The binder covers a largely helical surface of a bacterial PIN domain protein, where exposed leucine, isoleucine and methionine side chains are bordered by charged residues and polar loops. All structures and binding outcomes here are computed, and none has been measured.

Target sequence: MNKNKIEYLVETDILLDHLKNHSNSLSVLEKAMSSGICFTTVINSSELIYSVNSKNEKDILLSLLNALKVLGLHSRYSLYVDEYIGKVLSVRDAIICTVAKLNKLLILTDDTKKFENSGIKVLTSKDL

Starting binder: MKESESDKFSLLAVVRLYKVALKYNPEWVKKVLYYLSDDLKELLAAALSDDDDDFFFFRRILRR

Predicted structure:
């Protein structure tokens, strides 16, 4: 039925922008969810959880994450990160690329420079 | 001393996301709706009251 929907790996910046969107205008995340299936990873959720300073912010964050499909990291992913040597700047970014590649996801972020040499297709707010 | 309002997380932004999710990806979201906090359930119910289809769906899930 919806076999041809876009499947997004939603980067931390897009999640954070949504959480801080106090306006009634549509966020990038809302547009992505209306057009496809939104995943993120335990790296992204961990970055956000590690940064919150109060129980109230944590509860709001966890409620957001429950609306997404949060992917775990397969034990073998470290064996693929060397494909991204010289193409991304950090092991963190290489692992994100590995998740995207092996799960056939498009990376959704406004920080396109991080992944422009990765070979992974990247979508931004301008593409939605 | 200083607290940027733009840095705080918006519960209403999460409510808006669940409204979108129910409309476009309902099968996944239905699995988690029963476990939402009471505050989020109440805000989501209020946000759906302006849409008869979503309103009746949400009430059925919560009332059994």
């Amino acid at each position: 039925m919806n076999k041809n929907k876009i499947e997004y790996l939603v980067e931390t910046d897009i999640l954070l922008d949504h959480l801080k969107n106090h306006s009634n205008s549509l966020s990038v995340l809302e547009k992505a969810m209306s057009s496809g299936i939104c995943f993120t990873t335990v790296i992204n959720s961990s970055e956000l959880i590690y940064s919150v300073n109060s129980k109230n912010e944590k509860d709001i964050l966890l409620s957001l994450l429950n609306a997404l499909k949060v992917l775990g990291l397969h034990s073998r992913y470290s064996l693929y990160v060397d494909e991204y040597i010289g193409k991304v700047l950090s092991v963190r970014d290489a692992i994100i690329c590995t998740v995207a590649k092996l799960n056939k996801l498009l990376i959704l972020t406004d920080d396109t420079k991080k992944f422009e040499n990765s070979g992974i297709k990247v979508l931004t707010s301008k593409d939605l | 001393m200083k607290e940027s309002e733009s840095d705080k997380f918006s519960l209403l932004a999460v409510v808006r996301l669940y409204k979108v999710a129910l409309k476009y990806n309902p099968e996944w979201v239905k699995k988690v709706l029963y476990y939402l906090s009471d505050d989020l359930k109440e805000l989501l119910a209020a946000a759906l009251s302006d849409d008869d289809d979503d309103f009746f769906f949400f009430r059925r899930i919560l009332r059994r």

The binder's opening loop runs past the target's Leu19 and His22. Its first helix lies across the target's Met33, Ile60 and Leu64, and its second reaches the target's Lys69. Each round mutates the reference, meaning the best binder so far, which at first is the starting design.

Round 1. Does Ser10Asn + Tyr18Gln improve complementarity with the target?

Prediction: No, binding is far worse. In the reference, the binder's loop residue Ser10 makes a backbone hydrogen bond with the target's Leu19 and rests against His22. Tyr18, in the first helix, hydrogen-bonds to the backbone of the target's Ser63 and Ala67. Glutamine may lack the reach and flat surface to replace it, but the variant cannot be placed reliably on the target, and either mutation could be responsible.

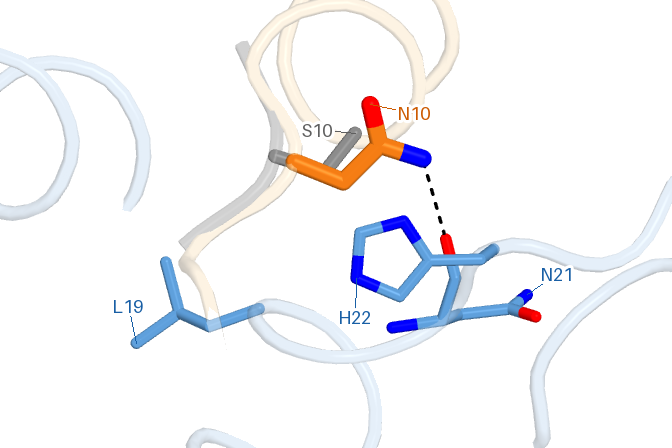
Ser10Asn near the target's Leu19, Asn21 and His22, with the old side chain in gray, the new one in orange and target residues in blue. In every panel, a dashed line is a polar contact in that particular model; a bond that most other predictions lack is treated as absent in the text.

Round 2. Would Lys8Met + Leu40Tyr be preferred over the reference for engaging the target?

Prediction: No, the reference binds far better. The binder's Lys8 makes a backbone hydrogen bond to the target's His22, while Leu40, in the third helix, only grazes the target's Ser63. The pair removes a positive charge and adds a bulky ring. No dependable binding arrangement emerges to show which matters.

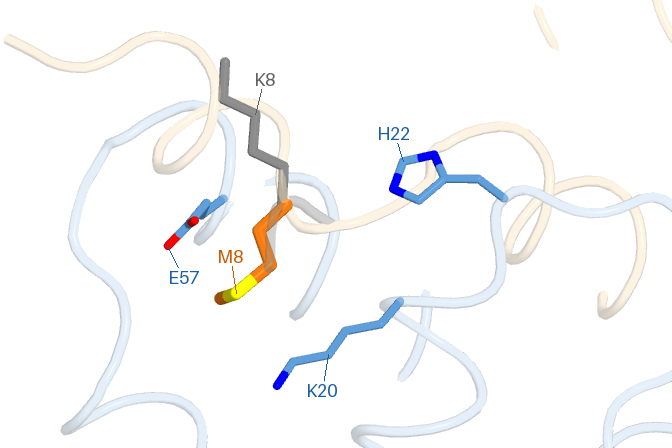
Lys8Met beside the target's Lys20, His22 and Glu57.

Round 3. With a budget only for variants that improve binding, does Asp7His + Ala21Pro qualify?

Prediction: It doesn't; binding drops steeply. The binder's Asp7 brushes the target's Lys20 and Glu57, and Ala21 sits against the target's Met33. The variant's placement is uncertain. Proline lacks the amide hydrogen that a helix needs, so distortion of the first helix is plausible, though histidine may contribute.

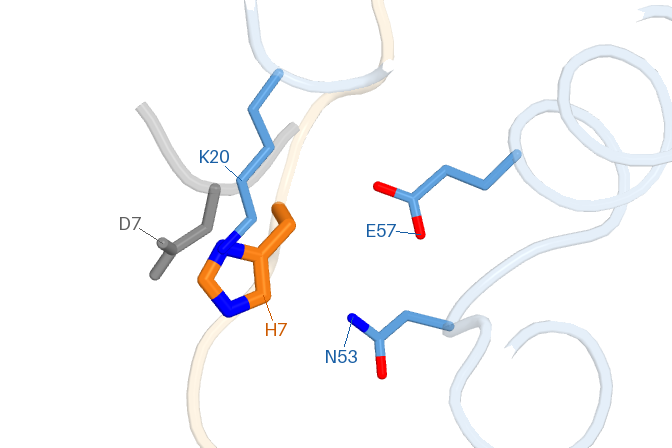
Asp7His with the target's Lys20, Asn53 and Glu57.

Round 4. Does Arg16Ile + Leu40Ile do anything to binding at all?

Prediction: Yes, it weakens it greatly. From the first helix, the binder's Arg16 forms a salt bridge with the target's Glu30 and hydrogen-bonds to the backbone of Asn21 and Ser23. An isoleucine side chain can do neither. That seems costlier than reshaping the peripheral Leu40, but the mutations come together and yield no trustworthy complex.

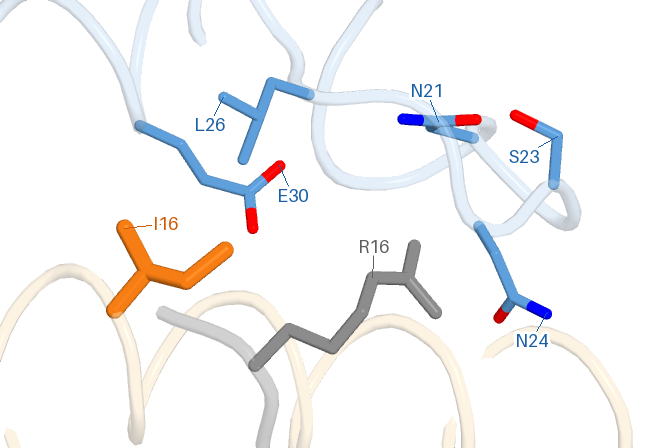
Arg16Ile, overlaid on the earlier design's pose, near the target's Asn21, Ser23 and Glu30.

Round 5. Is the interaction likely to be reinforced by Met1Ser + Lys8Arg?

Prediction: Yes, likely reinforced. The binder's Arg8 keeps the backbone bond to the target's His22, and now also lies against Lys20 and Glu57, forms a salt bridge with Glu57 and hydrogen-bonds to the backbone of Ser51. Arginine's broad, charged tip can serve several acceptors at once. Position 1 makes no lasting contact before or after, so arginine is the likelier cause, although it is not tested alone. Both mutations enter the reference.

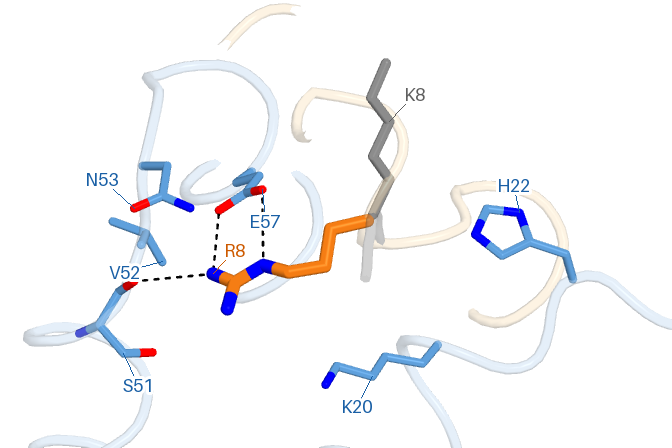
Lys8Arg among the target's Lys20, His22, Ser51 and Glu57.

Round 6. How does Glu5Pro fare against the target compared with the reference?

Prediction: It fares about equally. The binder's Glu5 hydrogen-bonds to the target's Asn53, whereas proline makes no persistent contact. An exposed bond from a loop may be worth little because water can replace it. Glu5 stays.

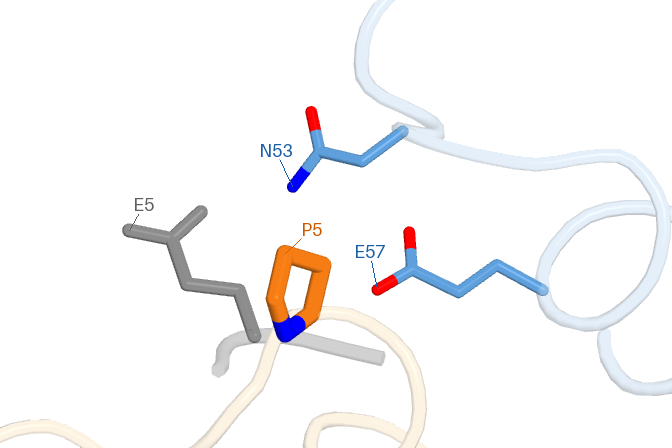
Glu5Pro near the target's Asn53 and Glu57.

Round 7. Does Ala13Leu + Val32Arg improve complementarity at the interface?

Prediction: No, binding is essentially unchanged. In the first helix, Leu13 keeps alanine's contacts with the target's His18 and extends to Leu19 and Asn21. In the second, Arg32 hydrogen-bonds to the target's Asn66, which valine only skims. However, the binder's Arg8 loses its bond to the target's Ser51 and fits less closely against Glu57, so gains and losses may cancel. Neither mutation is kept.

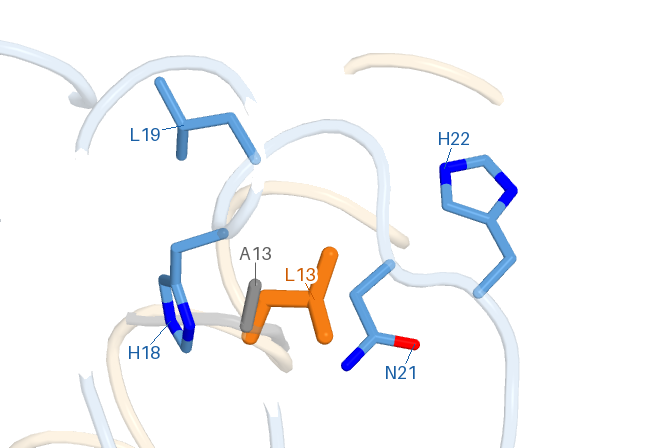
Ala13Leu against the target's His18, Leu19 and Asn21.

Round 8. Would Glu3Asp + Val20Ile be preferred over the reference?

Prediction: Yes, it binds better. The binder's Ile20, in the first helix, meets the same target residues as valine: Glu30, Met33 and Ser34. Its extra carbon may fill that space more snugly. Asp3 comes just within reach of the target's His22, where Glu3 has no stable contact, and the binder's Trp28 gains a bond to the backbone of the target's Asn66. The credit cannot be divided, and both mutations carry forward.

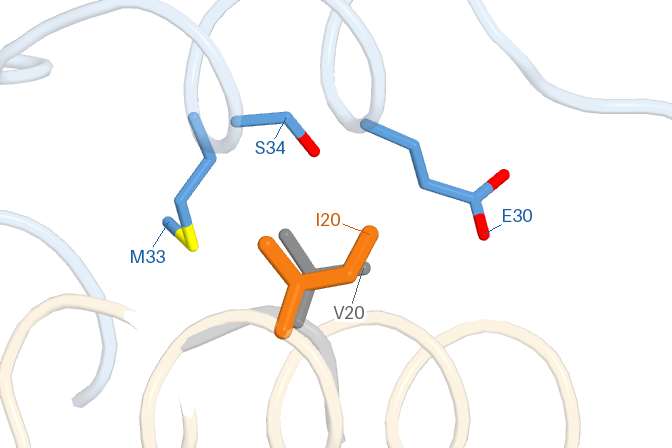
Val20Ile facing the target's Glu30, Met33 and Ser34.

Round 9. If only improved binding earns a place, does Trp28Arg qualify?

Prediction: It doesn't; binding is flat. The binder's Trp28, in the second helix, lies against the target's Ala67 and Lys69 and bonds to the backbone of Asn66. Arginine gives up the ring's packing but bonds to the backbone of both Asn66 and Leu68, apparently an even trade. Trp28 stays.

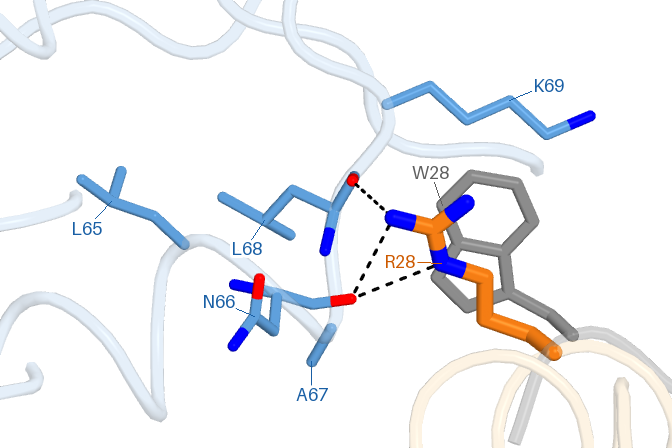
Trp28Arg beside the target's Asn66, Ala67, Leu68 and Lys69.

Round 10. Does Leu17Ala + Tyr24Asn have any effect on binding?

Prediction: Yes, it weakens it. The binder's Leu17 nestles among the target's His18, Leu29, Glu30, Met33 and Leu64, while alanine reaches only Met33, probably leaving a hydrophobic hollow unfilled. At the end of the same helix, Asn24 exchanges tyrosine's contact with the target's Ser34 for a bond to the backbone of Met33. The loss at position 17 looks more serious, though it is not isolated.

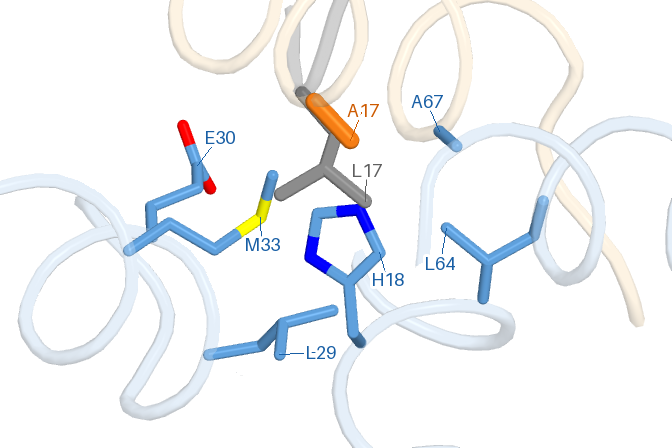
Leu17Ala amid the target's His18, Leu29, Met33 and Leu64.

Round 11. Is Trp28Arg + Val32Ile likely to reinforce the interaction?

Prediction: No, it likely undermines it. The binder's Arg28 makes the same backbone bonds as in round 9, and Ile32 now presses against the target's Asn66. Since Trp28Arg alone is neutral, the decline points to Val32Ile, at least in this combination. A larger nonpolar group may suit that polar neighbour poorly, but the contacts offer no clear explanation.

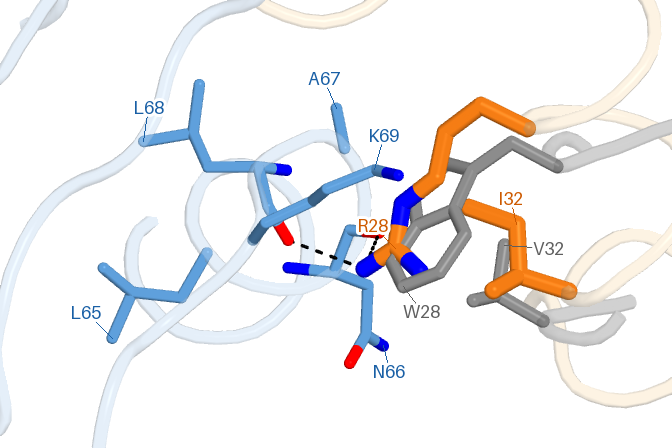
Trp28Arg + Val32Ile along the target's Leu65 to Lys69.

Round 12. How does Ser10Thr + Leu11Val compare with the reference?

Prediction: It fares far worse. The binder's Thr10 retains serine's contacts with the target's Leu19 and His22, and Val11 still meets the target's Ile60. Elsewhere, the binder's Asp7 and Trp28 lose hydrogen bonds while others appear. These shifts hardly explain so large a drop. Both new side chains branch close to the backbone, which might strain the start of the first helix.

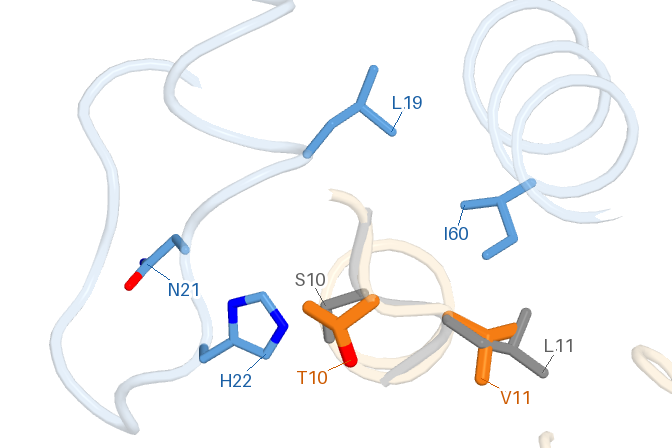
Ser10Thr + Leu11Val near the target's Leu19, His22 and Ile60.

Round 13. Does Leu17Gln improve complementarity with the target?

Prediction: No, binding worsens sharply. The binder's Gln17 still touches the target's His18, Met33 and Leu64, reaches Ala67 and bonds to the backbone of Leu64, but it loses Leu29 and Glu30. The binder's Arg16, Tyr18 and Trp28 also each lose a hydrogen bond. Burying a polar amide here probably costs more than its new bond repays. Together with round 10, this suggests the site needs both bulk and hydrophobicity.

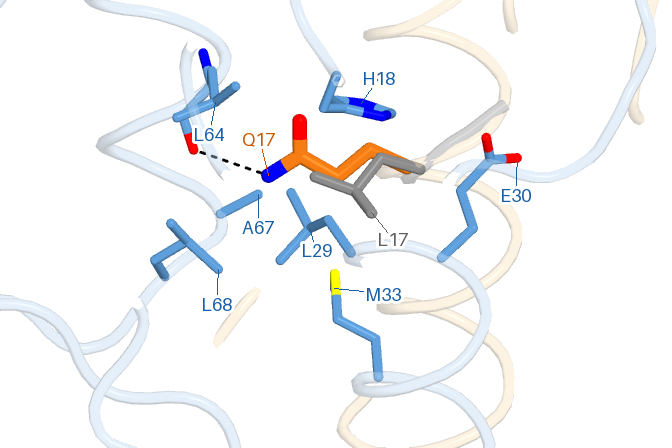
Leu17Gln among the target's His18, Leu29, Met33, Leu64 and Ala67.

Round 14. Would Arg16Met + Leu40Lys be chosen over the reference?

Prediction: No, the reference binds far better. As in round 4, replacing the binder's Arg16 leaves no convincing bound structure. Methionine is long and flexible but cannot supply a charge for the target's Glu30 or donate hydrogen bonds to Asn21 and Ser23. Again position 40 changes too, so the case for arginine remains an inference.

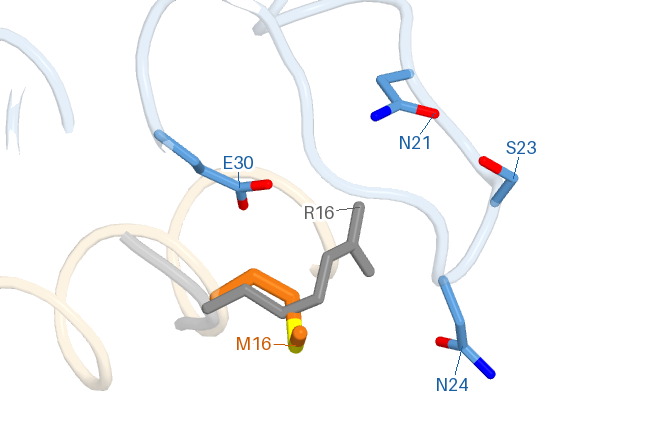
Arg16Met near the target's Asn21, Ser23, Asn24 and Glu30.

Round 15. On a budget reserved for stronger binders, does Ala21Leu qualify?

Prediction: It qualifies; binding goes up. In the current reference, the binder's Ala21 makes only slight contact with the target's Met33. Leucine settles against both Met33 and Ala67. Unlike the proline of round 3, it suits a helix, and it probably helps by covering more nonpolar surface. This mutation, made alone, joins the reference.

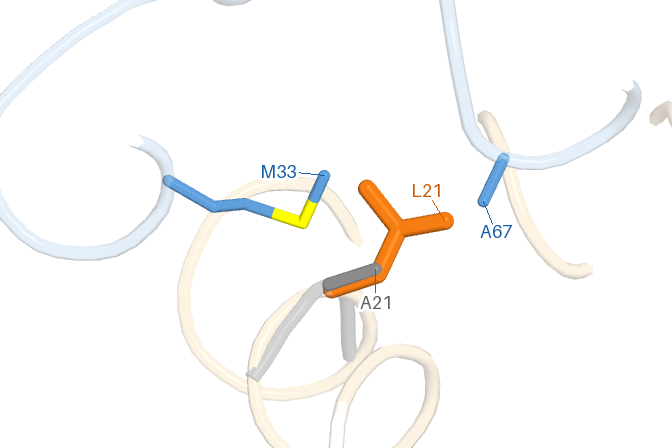
Ala21Leu with the target's Met33 and Ala67.

Round 16. Does Asp7Ser + Leu40Glu change binding at all?

Prediction: Yes, it weakens it. The binder's Ser7 loses aspartate's backbone bond to the target's His22 and only brushes His22, Asn56 and Ile60. Glu40 gains a hydrogen bond to the target's Ser63, while the binder's Arg16 loses its bond to the target's Asn21. The new bond may not repay the loss of leucine's hydrophobic bulk or the loosened loop.

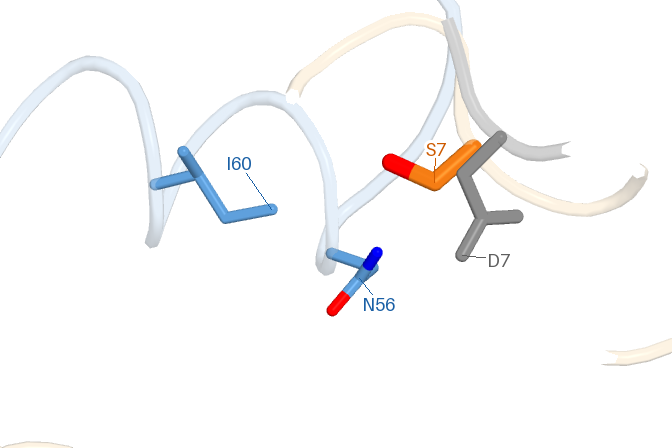
Asp7Ser near the target's Asn56 and Ile60.

Round 17. Is the interaction likely to be reinforced by Asp7Ser + Tyr24Asn?

Prediction: No, it is likely left as is. This time the binder's Ser7 keeps the backbone bond to the target's His22, and Asn24 again trades the target's Ser34 for the backbone of Met33. Unless their effects cancel, both mutations are tolerated, which points toward Leu40Glu in round 16 and Leu17Ala in round 10 as the costly changes. The reference stands.

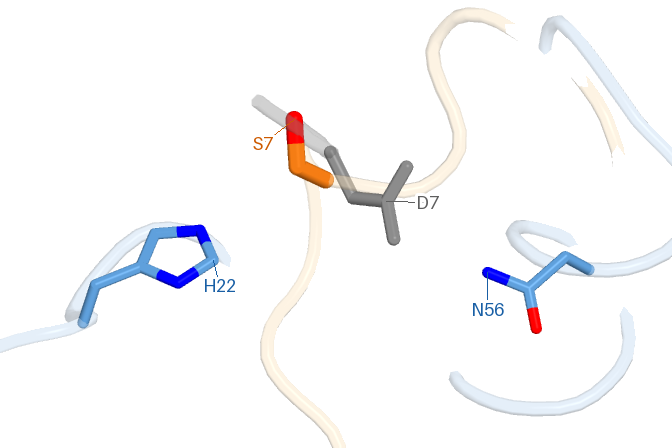
Asp7Ser beside the target's His22 and Asn56.

Round 18. How does Arg8Glu + Phe9Ile fare against the reference?

Prediction: It fares worse. The binder's Glu8 keeps only the backbone bond to the target's His22, losing Lys20, Ser51 and Glu57, and it brings a negative charge near that glutamate. Next in the loop, Ile9 still meets the target's Leu19, Glu57 and Ile60 but no longer reaches Leu16 as phenylalanine does. Either change could account for the decline.

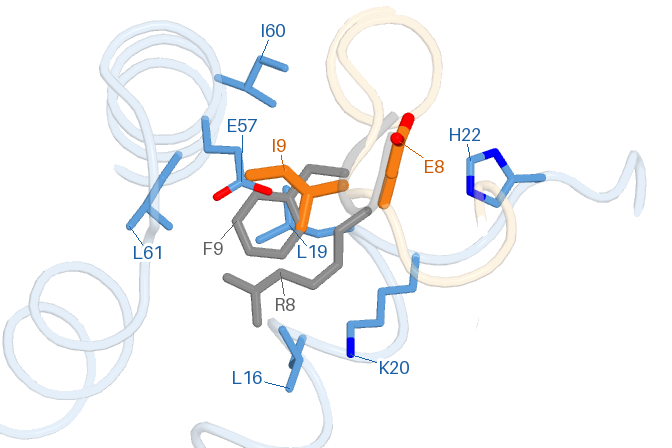
Arg8Glu + Phe9Ile among the target's Leu16, Leu19, Lys20, His22, Glu57 and Ile60.

The best design overall comes from round 15 and carries Met1Ser + Glu3Asp + Lys8Arg + Val20Ile + Ala21Leu. Its interface is modelled with confidence, and it is predicted to bind far better than the starting design.

Final binder: SKDSESDRFSLLAVVRLYKILLKYNPEWVKKVLYYLSDDLKELLAAALSDDDDDFFFFRRILRR

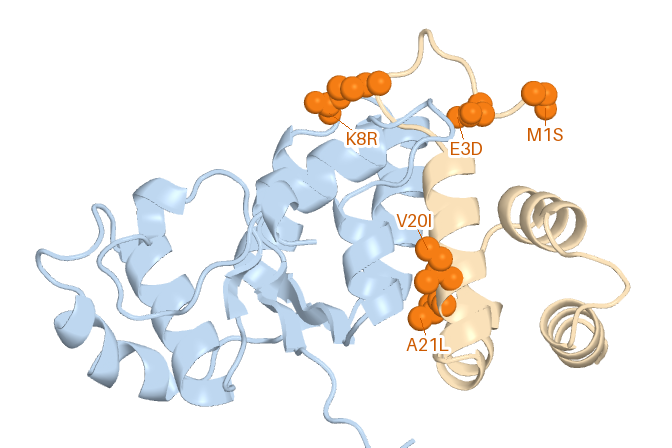
The final complex, with the target in pale blue, the binder in pale orange and side chains that differ from the start as orange spheres.

The predictions favor a binder whose first helix presents substantial hydrophobic side chains to the surface around the target's Met33. The clearest evidence supports leucine at binder positions 17 and 21, with isoleucine at 20 supported as part of a pair. They also favor arginines at binder positions 8 and 16, each pairing with a target glutamate, Glu57 and Glu30 respectively, while bonding to nearby backbone. The binder's Phe9, Ser10, Leu11 and Tyr18 are worth keeping, though each is changed only in combination. Binder positions 5 and 28, and probably 7 and 24, allow some freedom.

The predictions disfavor a small or polar residue at binder position 17. Paired mutations also caution against proline within the first helix, branching near the backbone at 10 and 11, isoleucine at 32, and losing the positive charge at 8 or 16. Every variant that replaces the binder's Leu40 is predicted to bind worse, despite that residue's marginal contact, though none changes it alone. On this surface, an added hydrogen bond is not enough to raise predicted binding when it comes at the expense of hydrophobic fit.